Scientist: The target is the Rap1a immunity protein domain-containing protein of Reyranella sp. CPCC 100927: MVLLGLVALSLPVAAQQNPYTGNEVLPGCRTILNDRATLDFKAGLCAGMVQSLLVAGSIIKPEFEICPPKLITLEQAIRVVVASADKNSQDTHKGFHVLVMIALLNAWPCK

The starting antibody Fv, numbered sequentially along each chain, is: VH: EVKLVESGPELKKPGETVKISCKASGFTYTRSFTNWVKQAPGKGLKWMGWILFDTGETTYADDFKGRFAFSLETSASTAYLQINNLKNEDTATYFCARQAMWFISRTYWGQGTTLTVSS VL: DIVMTQAPATLSVTPGDRVSLSCRASQSIMEDLYWYQQKSHESPRLLLKYASIPLSGIPSRFSGSGSGSDFTLTINSVEPEDVGMYYCQNTFNDYLTFGGGTKLEIK

The predicted pose of the binder on its target:
């Protein structure tokens, strides 16, 4: 017997609005950047969204072309995202994926 | 617990070749790289380059292009530093430092391998 | 490529002193800088990542500041066990160069 009902009940509020705005996800990113903090669900959400766009962003959006260092770490990418968001706080209501794409393109443009 | 163990001290003559190993135990990350770092007696840390475990790709600092070669034995989680045509100036302690590239960056250091090159 | 310059070369201090160690990059590296401590006959120990983020287990007296090209490691109240070399390392690009180091010693 699958507990699909319990899963649906645990997530209905998060699914009703766009829960993936900068304002909703950035706190998870800040948790990752604090080496002493306990990681939570929003930290995993931040990590997953940033990693996915690092690896597969150009597949989803061909104009998303970045040239990061070969040694790029997920933590470094998240730091770039947070720094960009702090510099552009007027934009944090937008989708988190948009904030990530802008941050990574500005940090590591291809010529 | 992650631990990096380097091969033991080496005493060599000029012109010879040495191969220093750096074996990781307890390291489970698939994406990582190993730095090699030289410290001549009484001197500071000098970065030599790195090798990526997932691709084998290398980068060497300018001063270490030529006689220096990094290699891997990925099945044994071991990185190697080979120095050909040894010179007296190669006398130093050589450290390996392995860094995970995933989620939370961690850096692990070997104990250092002392190399003495003398005639 | 990126040159890391540390100053001063040597700091001679009394236990309890507040000290600051400087690291300057030849170009902007944002906050992509590591600070290391190396005690005599030991492997380097990572103190701070990304200029200011202490690793677990690092005493609270160690703090870091700076962004761009000018960085500072501060030790609020030096203890005798802090004697050793301190290195900054560029982590901005694929060339992970170290600074020349600052020696911290007790008078």

Colleague: All structures and binding outcomes here are computed, and none has been measured.

Scientist: What about glycine in place of VH Ser105, tryptophan in place of VL Tyr50 and valine in place of VL Thr91?

Colleague: Ser105 hydrogen-bonds to target Glu75, and Thr91 grazes Gln76. Tyr50 bonds to target Thr73 and lies against Glu75, Gln76 and Arg79. The swaps are predicted to be tolerated, leaving the start as our reference. Trp50 bonds to Glu75, perhaps compensating for the serine.

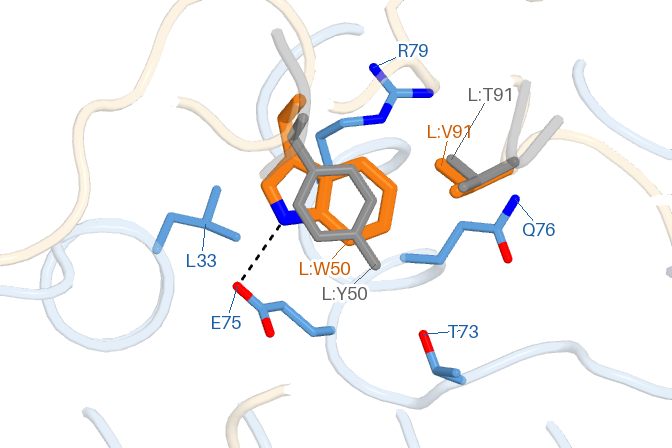
VL Trp50 and Val91 near target Glu75 and Gln76, with old side chains gray, new ones orange and target residues blue. The close-ups each come from a single predicted structure, whose polar contacts are dashed; the text goes by what most predictions agree on, which may be fewer bonds.

Scientist: And tyrosine in place of both VH Phe33 and VH Leu52?

Colleague: Phe33 rests on target Leu71, which Leu52 only brushes. The variant ranks far worse, with no reliable binding pose. Hydroxyls may sit badly beside that nonpolar leucine.

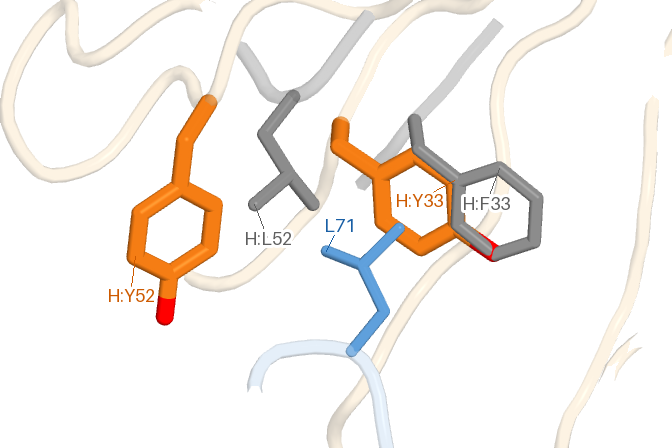
VH Tyr33 and Tyr52 with target Leu71.

Scientist: Suppose we put phenylalanine in place of VH Leu52 and VL Tyr50, and methionine in place of VL Leu55?

Colleague: Leu52 skims target Leu71, Tyr50 bonds to Thr73, and Leu55 hardly reaches Asp35 and Arg36. This is a better predicted binder and becomes the reference. Phe52 meets target Lys70 and Leu71, Phe50 adds Leu33, and Met55 settles against Asp35. The extra packing probably outweighs the lost hydrogen bonding.

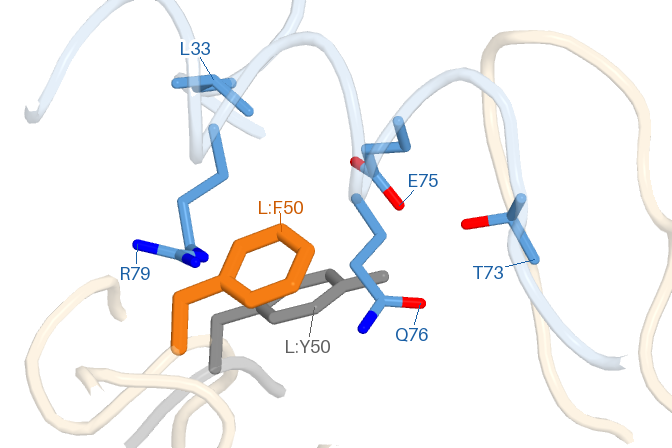
Phenylalanine in place of VL Tyr50, with target Leu33, Thr73, Glu75 and Arg79.

Scientist: How about arginine in place of VH Ser105, proline in place of VH Arg106 and threonine in place of VL Ile53?

Colleague: Ser105 has a backbone bond to target Glu75, Arg106 a salt bridge to Asp35, and Ile53 touches Leu33. The combination is computed to be highly unfavorable. Arg105 bonds to the target's Leu71 backbone and Thr53 to Arg79, apparently too little to replace the old contacts.

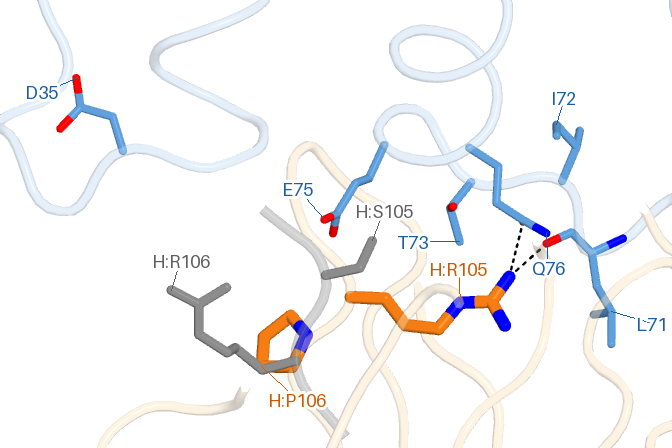
VH Arg105 and Pro106 with target Asp35, Leu71 and Glu75.

Scientist: What of tyrosine in place of VL Phe50 and glycine in place of VL Ser56?

Colleague: Phe50 spans target Leu33 to Arg79, and Ser56 makes a backbone bond with Asp35. Binding is much less likely, by the model, and the pose is uncertain. The start accommodates tyrosine, so glycine's flexibility may contribute.

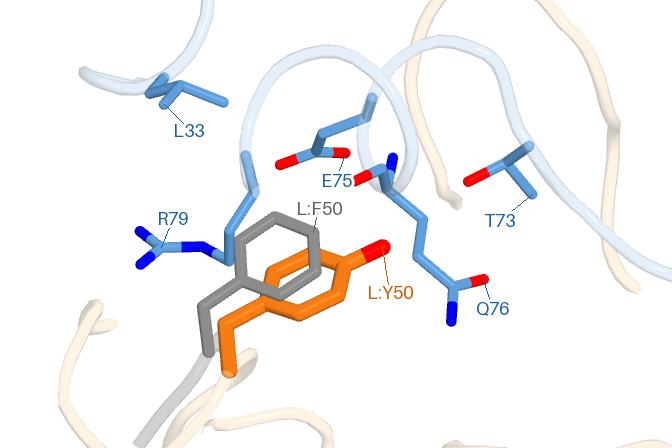
Tyrosine in place of VL Phe50, with target Leu33, Glu75 and Arg79.

Scientist: And aspartate in place of VH Trp102, with glycine in place of VL Pro54?

Colleague: Trp102 has no stable contact in the reference, while Pro54 leans on target Arg36. The pair is predicted to be advantageous and carries forward. Asp102 stays clear of the target and Gly54 only grazes Asp35, so contacts don't explain the gain.

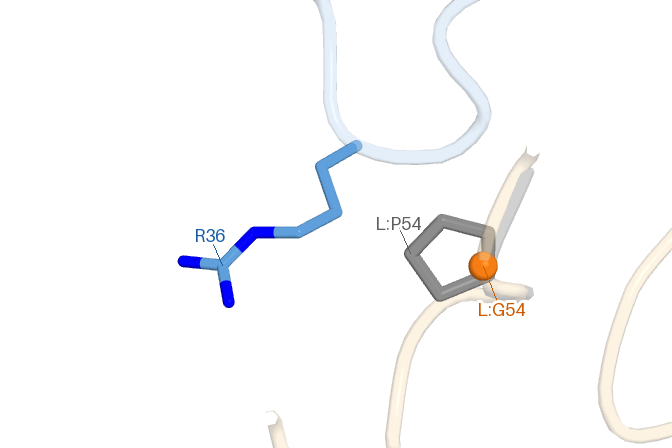
Glycine in place of VL Pro54, beside target Arg36.

Scientist: In VL, what about arginine in place of Lys49, lysine in place of Gly54 and alanine in place of Ser56?

Colleague: Lys49 bridges target Asp35 and Glu75, while Gly54 and Ser56 adjoin Asp35. The variant is a far poorer predicted binder. Arg49 keeps the bridges, but Ala56 and VH Arg106 let go of Asp35, and VL Asp32 loses its bridge to Arg79. The added positive charge may unsettle this network.

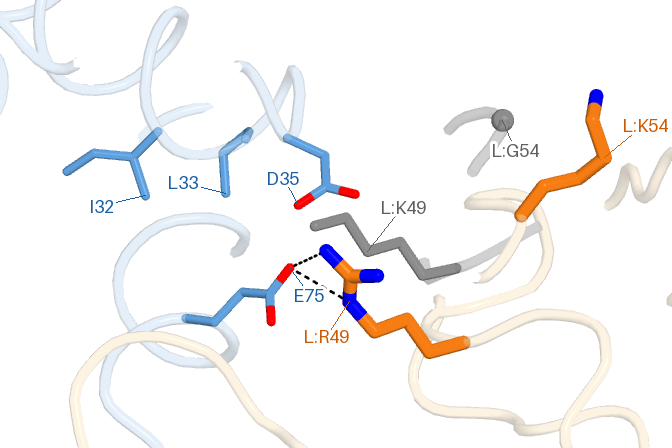
VL Arg49 and Lys54 with target Asp35 and Glu75.

Scientist: Consider tyrosine in place of VH Phe52 and lysine in place of VL Asp32.

Colleague: Phe52 covers target Leu71, and Asp32 bonds to Gln76 and pairs with Arg79. This is predicted to be severely damaging, leaving no dependable pose. Lysine could repel Arg79, though VH Tyr52 is again a suspect.

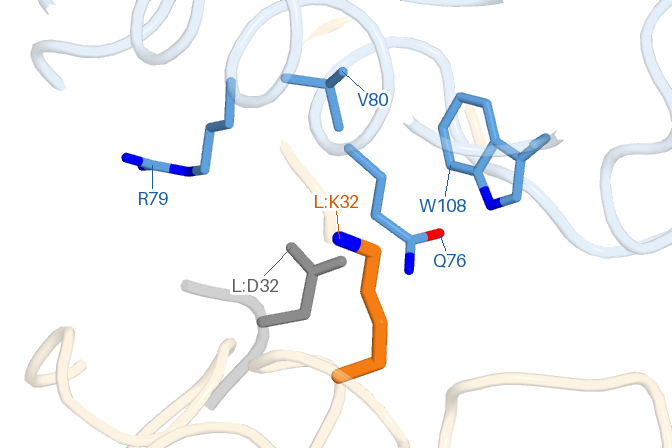
Lysine in place of VL Asp32, with target Gln76 and Arg79.

Scientist: What about glutamine in place of VL Asp32 and tyrosine in place of VL Phe92?

Colleague: Asp32 engages target Gln76 and Arg79, while Phe92 scarcely reaches Pro69, Gln76 and Trp108. The variant ranks better and is the new reference. Gln32 keeps the Gln76 bond without the salt bridge. Tyr92 packs against target Trp108 and bonds to the Ala107 backbone, plausibly giving its hydroxyl a useful partner.

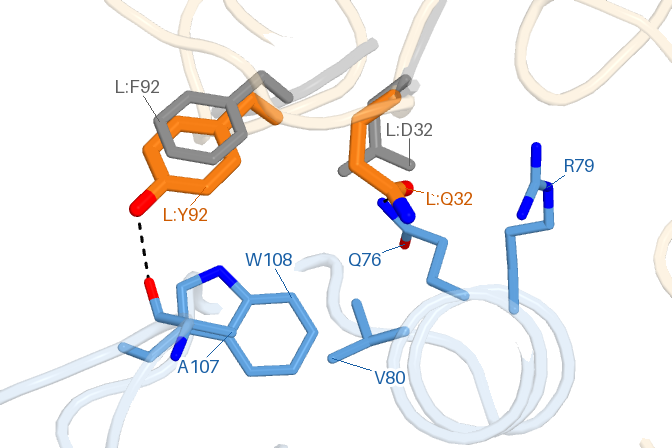
VL Gln32 and Tyr92 with target Gln76, Ala107 and Trp108.

Scientist: And methionine in place of VH Trp50, arginine in place of VL Met55 and phenylalanine in place of VL Asp94?

Colleague: Trp50 contacts target Leu71, Met55 holds Asp35 and Arg36, and Asp94 bonds to the backbone of Lys70 and Leu71. Together they are computed to be very unfavorable, with no trustworthy pose. Phenylalanine cannot make aspartate's hydrogen bonds, which is one possible cause.

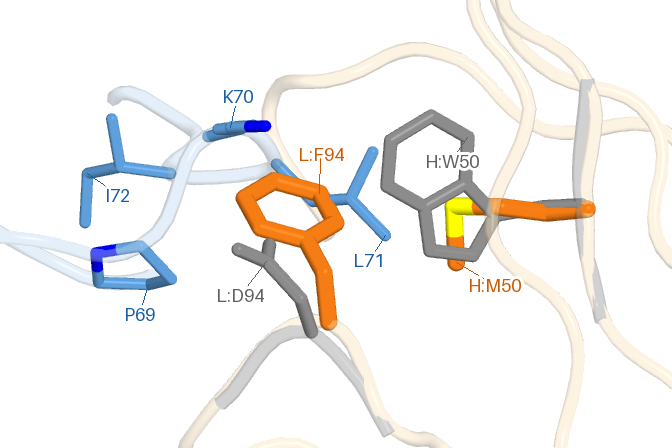
VL Phe94 and VH Met50, laid onto the earlier design's pose, with target Lys70 and Leu71.

Scientist: How about alanine in place of VH Ser105, glycine in place of VL Ser52 and arginine in place of VL Ile53?

Colleague: Ser105 bonds to target Glu75, Ser52 brushes Arg79, and Ile53 rests on Leu33. The ranking is much worse. Ala105 only skims Glu75, both new VL residues lose contact, and the salt bridges to Asp35 disappear. Arginine probably suits the leucine patch poorly.

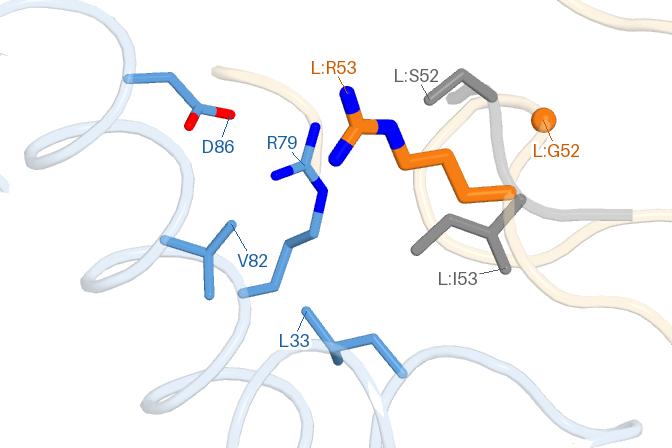
VL Arg53 and Gly52 with target Leu33 and Arg79.

Scientist: What about tyrosine in place of VH Phe103, and proline in place of both VH Ile104 and VL Leu96?

Colleague: Phe103 sits among target Ile32, Leu39, Ala47 and Leu74. Ile104 grazes Ile32 and Glu75, and Leu96 touches Leu71. This variant is more likely to bind, by the model, and becomes the reference. Tyr103 contacts target Ile32, Leu39 and Glu75, Pro96 retains Leu71, and VL Lys49 gains a bond to the Leu33 backbone. The prolines may steady their loops.

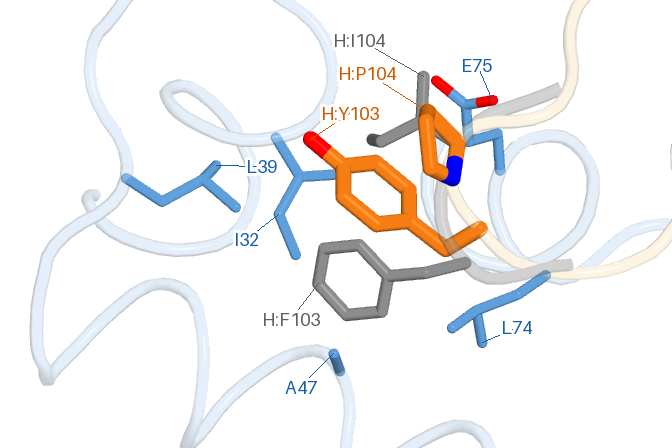
VH Tyr103 and Pro104 with target Ile32, Leu39 and Glu75.

Scientist: And histidine in place of VL Gln32, with tyrosine in place of VL Phe50?

Colleague: Gln32 bonds to target Gln76, while Phe50 packs from Leu33 to Arg79. The pair is predicted to be strongly damaging. His32 loses the bond, Tyr50 loses Leu33, and VL Met30 and Glu31 disengage, suggesting that CDR-L1 slips away.

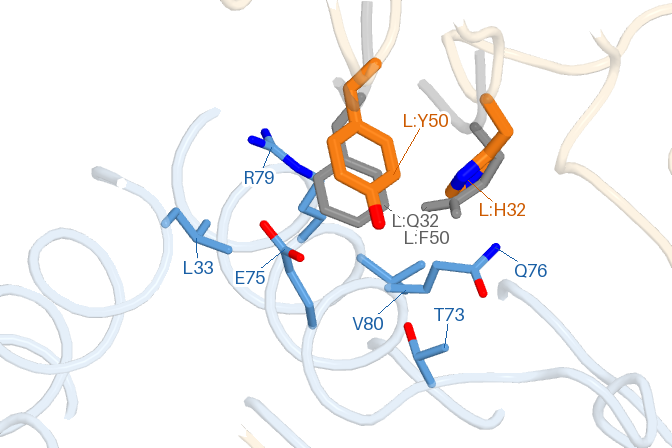
VL Tyr50 and His32 with target Leu33, Gln76 and Arg79.

Scientist: What of threonine in place of VL Ile53 and histidine in place of VL Tyr92?

Colleague: Ile53 packs against target Leu33, and Tyr92 holds Ala107 and Trp108. That makes a poorer predicted binder. His92 keeps Trp108 but not Ala107, and Thr53 hardly reaches Leu33. Both smaller side chains may fall short.

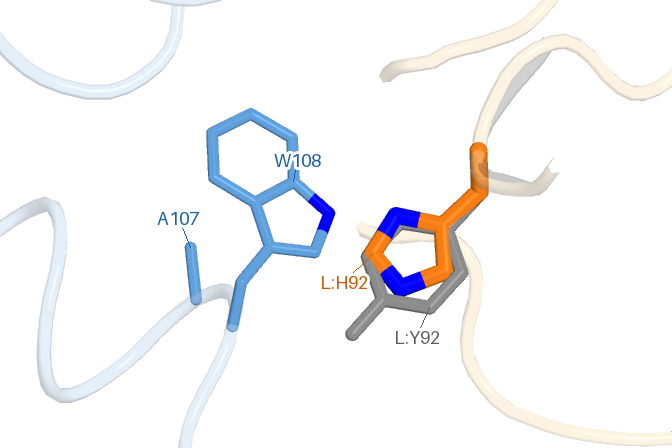
Histidine in place of VL Tyr92, with target Ala107 and Trp108.

Scientist: In VL, how about aspartate in place of Met55, threonine in place of Ser56 and tryptophan in place of Asp94?

Colleague: Met55 and Ser56 flank target Asp35, and Asp94 grips the Lys70 and Leu71 backbone. The variant ranks far worse, and no convincing pose emerges. Asp55 may repel target Asp35, or tryptophan may crowd the loop.

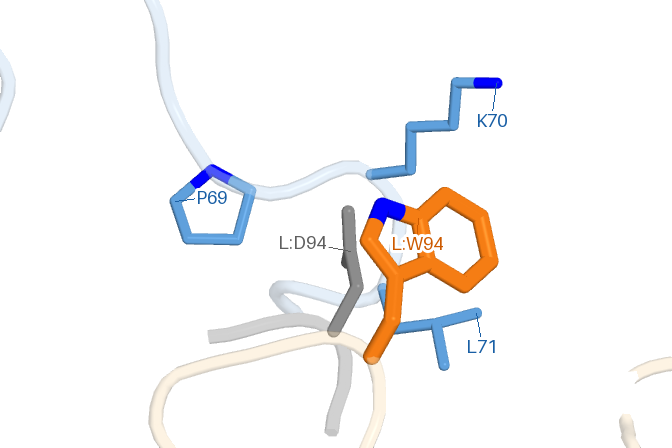
Tryptophan in place of VL Asp94, with target Pro69, Lys70 and Leu71.

Scientist: And lysine in place of VH Phe52, valine in place of VL Ile29 and isoleucine in place of VL Tyr95?

Colleague: Only Phe52 has lasting contacts, with target Lys70 and Leu71. These swaps are computed to be unfavorable. Lys52 keeps Leu71 but loses Lys70, possibly through charge repulsion.

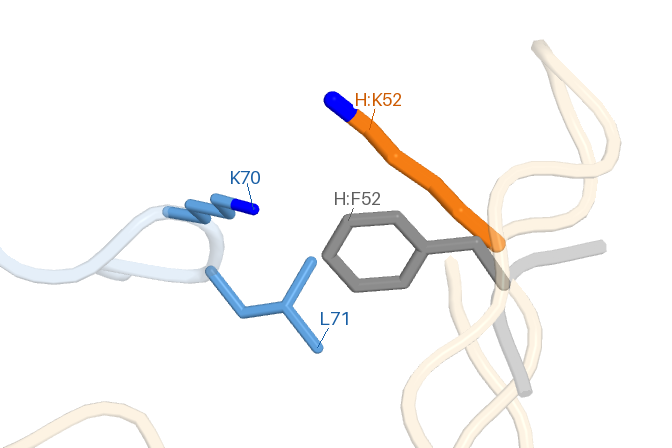
Lysine in place of VH Phe52, with target Lys70 and Leu71.

Scientist: Which design comes out best?

Colleague: The reference that introduced VH Tyr103, a far better predicted binder than the start. It also carries VH Phe52, Asp102 and Pro104, and VL Gln32, Phe50, Gly54, Met55, Tyr92 and Pro96: VH: EVKLVESGPELKKPGETVKISCKASGFTYTRSFTNWVKQAPGKGLKWMGWIFFDTGETTYADDFKGRFAFSLETSASTAYLQINNLKNEDTATYFCARQAMDYPSRTYWGQGTTLTVSS VL: DIVMTQAPATLSVTPGDRVSLSCRASQSIMEQLYWYQQKSHESPRLLLKFASIGMSGIPSRFSGSGSGSDFTLTINSVEPEDVGMYYCQNTYNDYPTFGGGTKLEIK

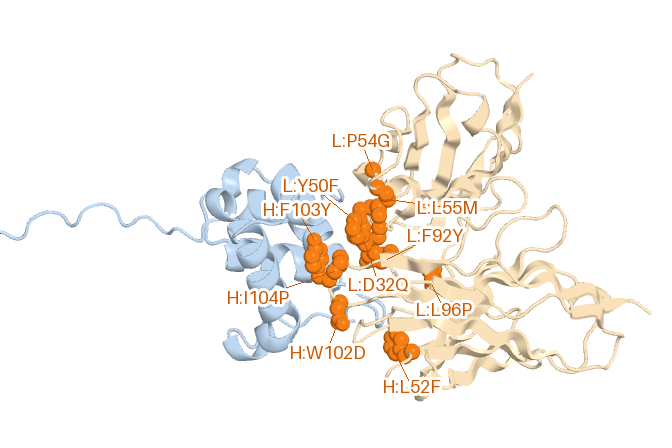
The final complex, with the target pale blue, the binder pale orange and changed side chains as orange spheres.

Scientist: So what does this target want?

Colleague: The predictions favor nonpolar cover for target Leu71 from VH Phe33, Trp50 and Phe52, and for Leu33 from VL Phe50 and Ile53, with VH Tyr103 against Ile32 and Leu39. They favor opposite charges, with VL Lys49 and VH Arg106 at target Asp35, VL Lys49 also at Glu75, and VH Glu57 at Lys70. Hydrogen bonds come from VL Gln32 to target Gln76, Ser56 to Asp35, Tyr92 to Ala107, and Asp94 to the Lys70 and Leu71 backbone.

Swaps came in groups, so individual credit and blame remain inferences. Still, the predictions argue against tyrosine or lysine at VH 52, aromatics at VL 94, polar residues at VL 53, replacing VL Ser56, and placing like charges beside target Asp35 or Arg79.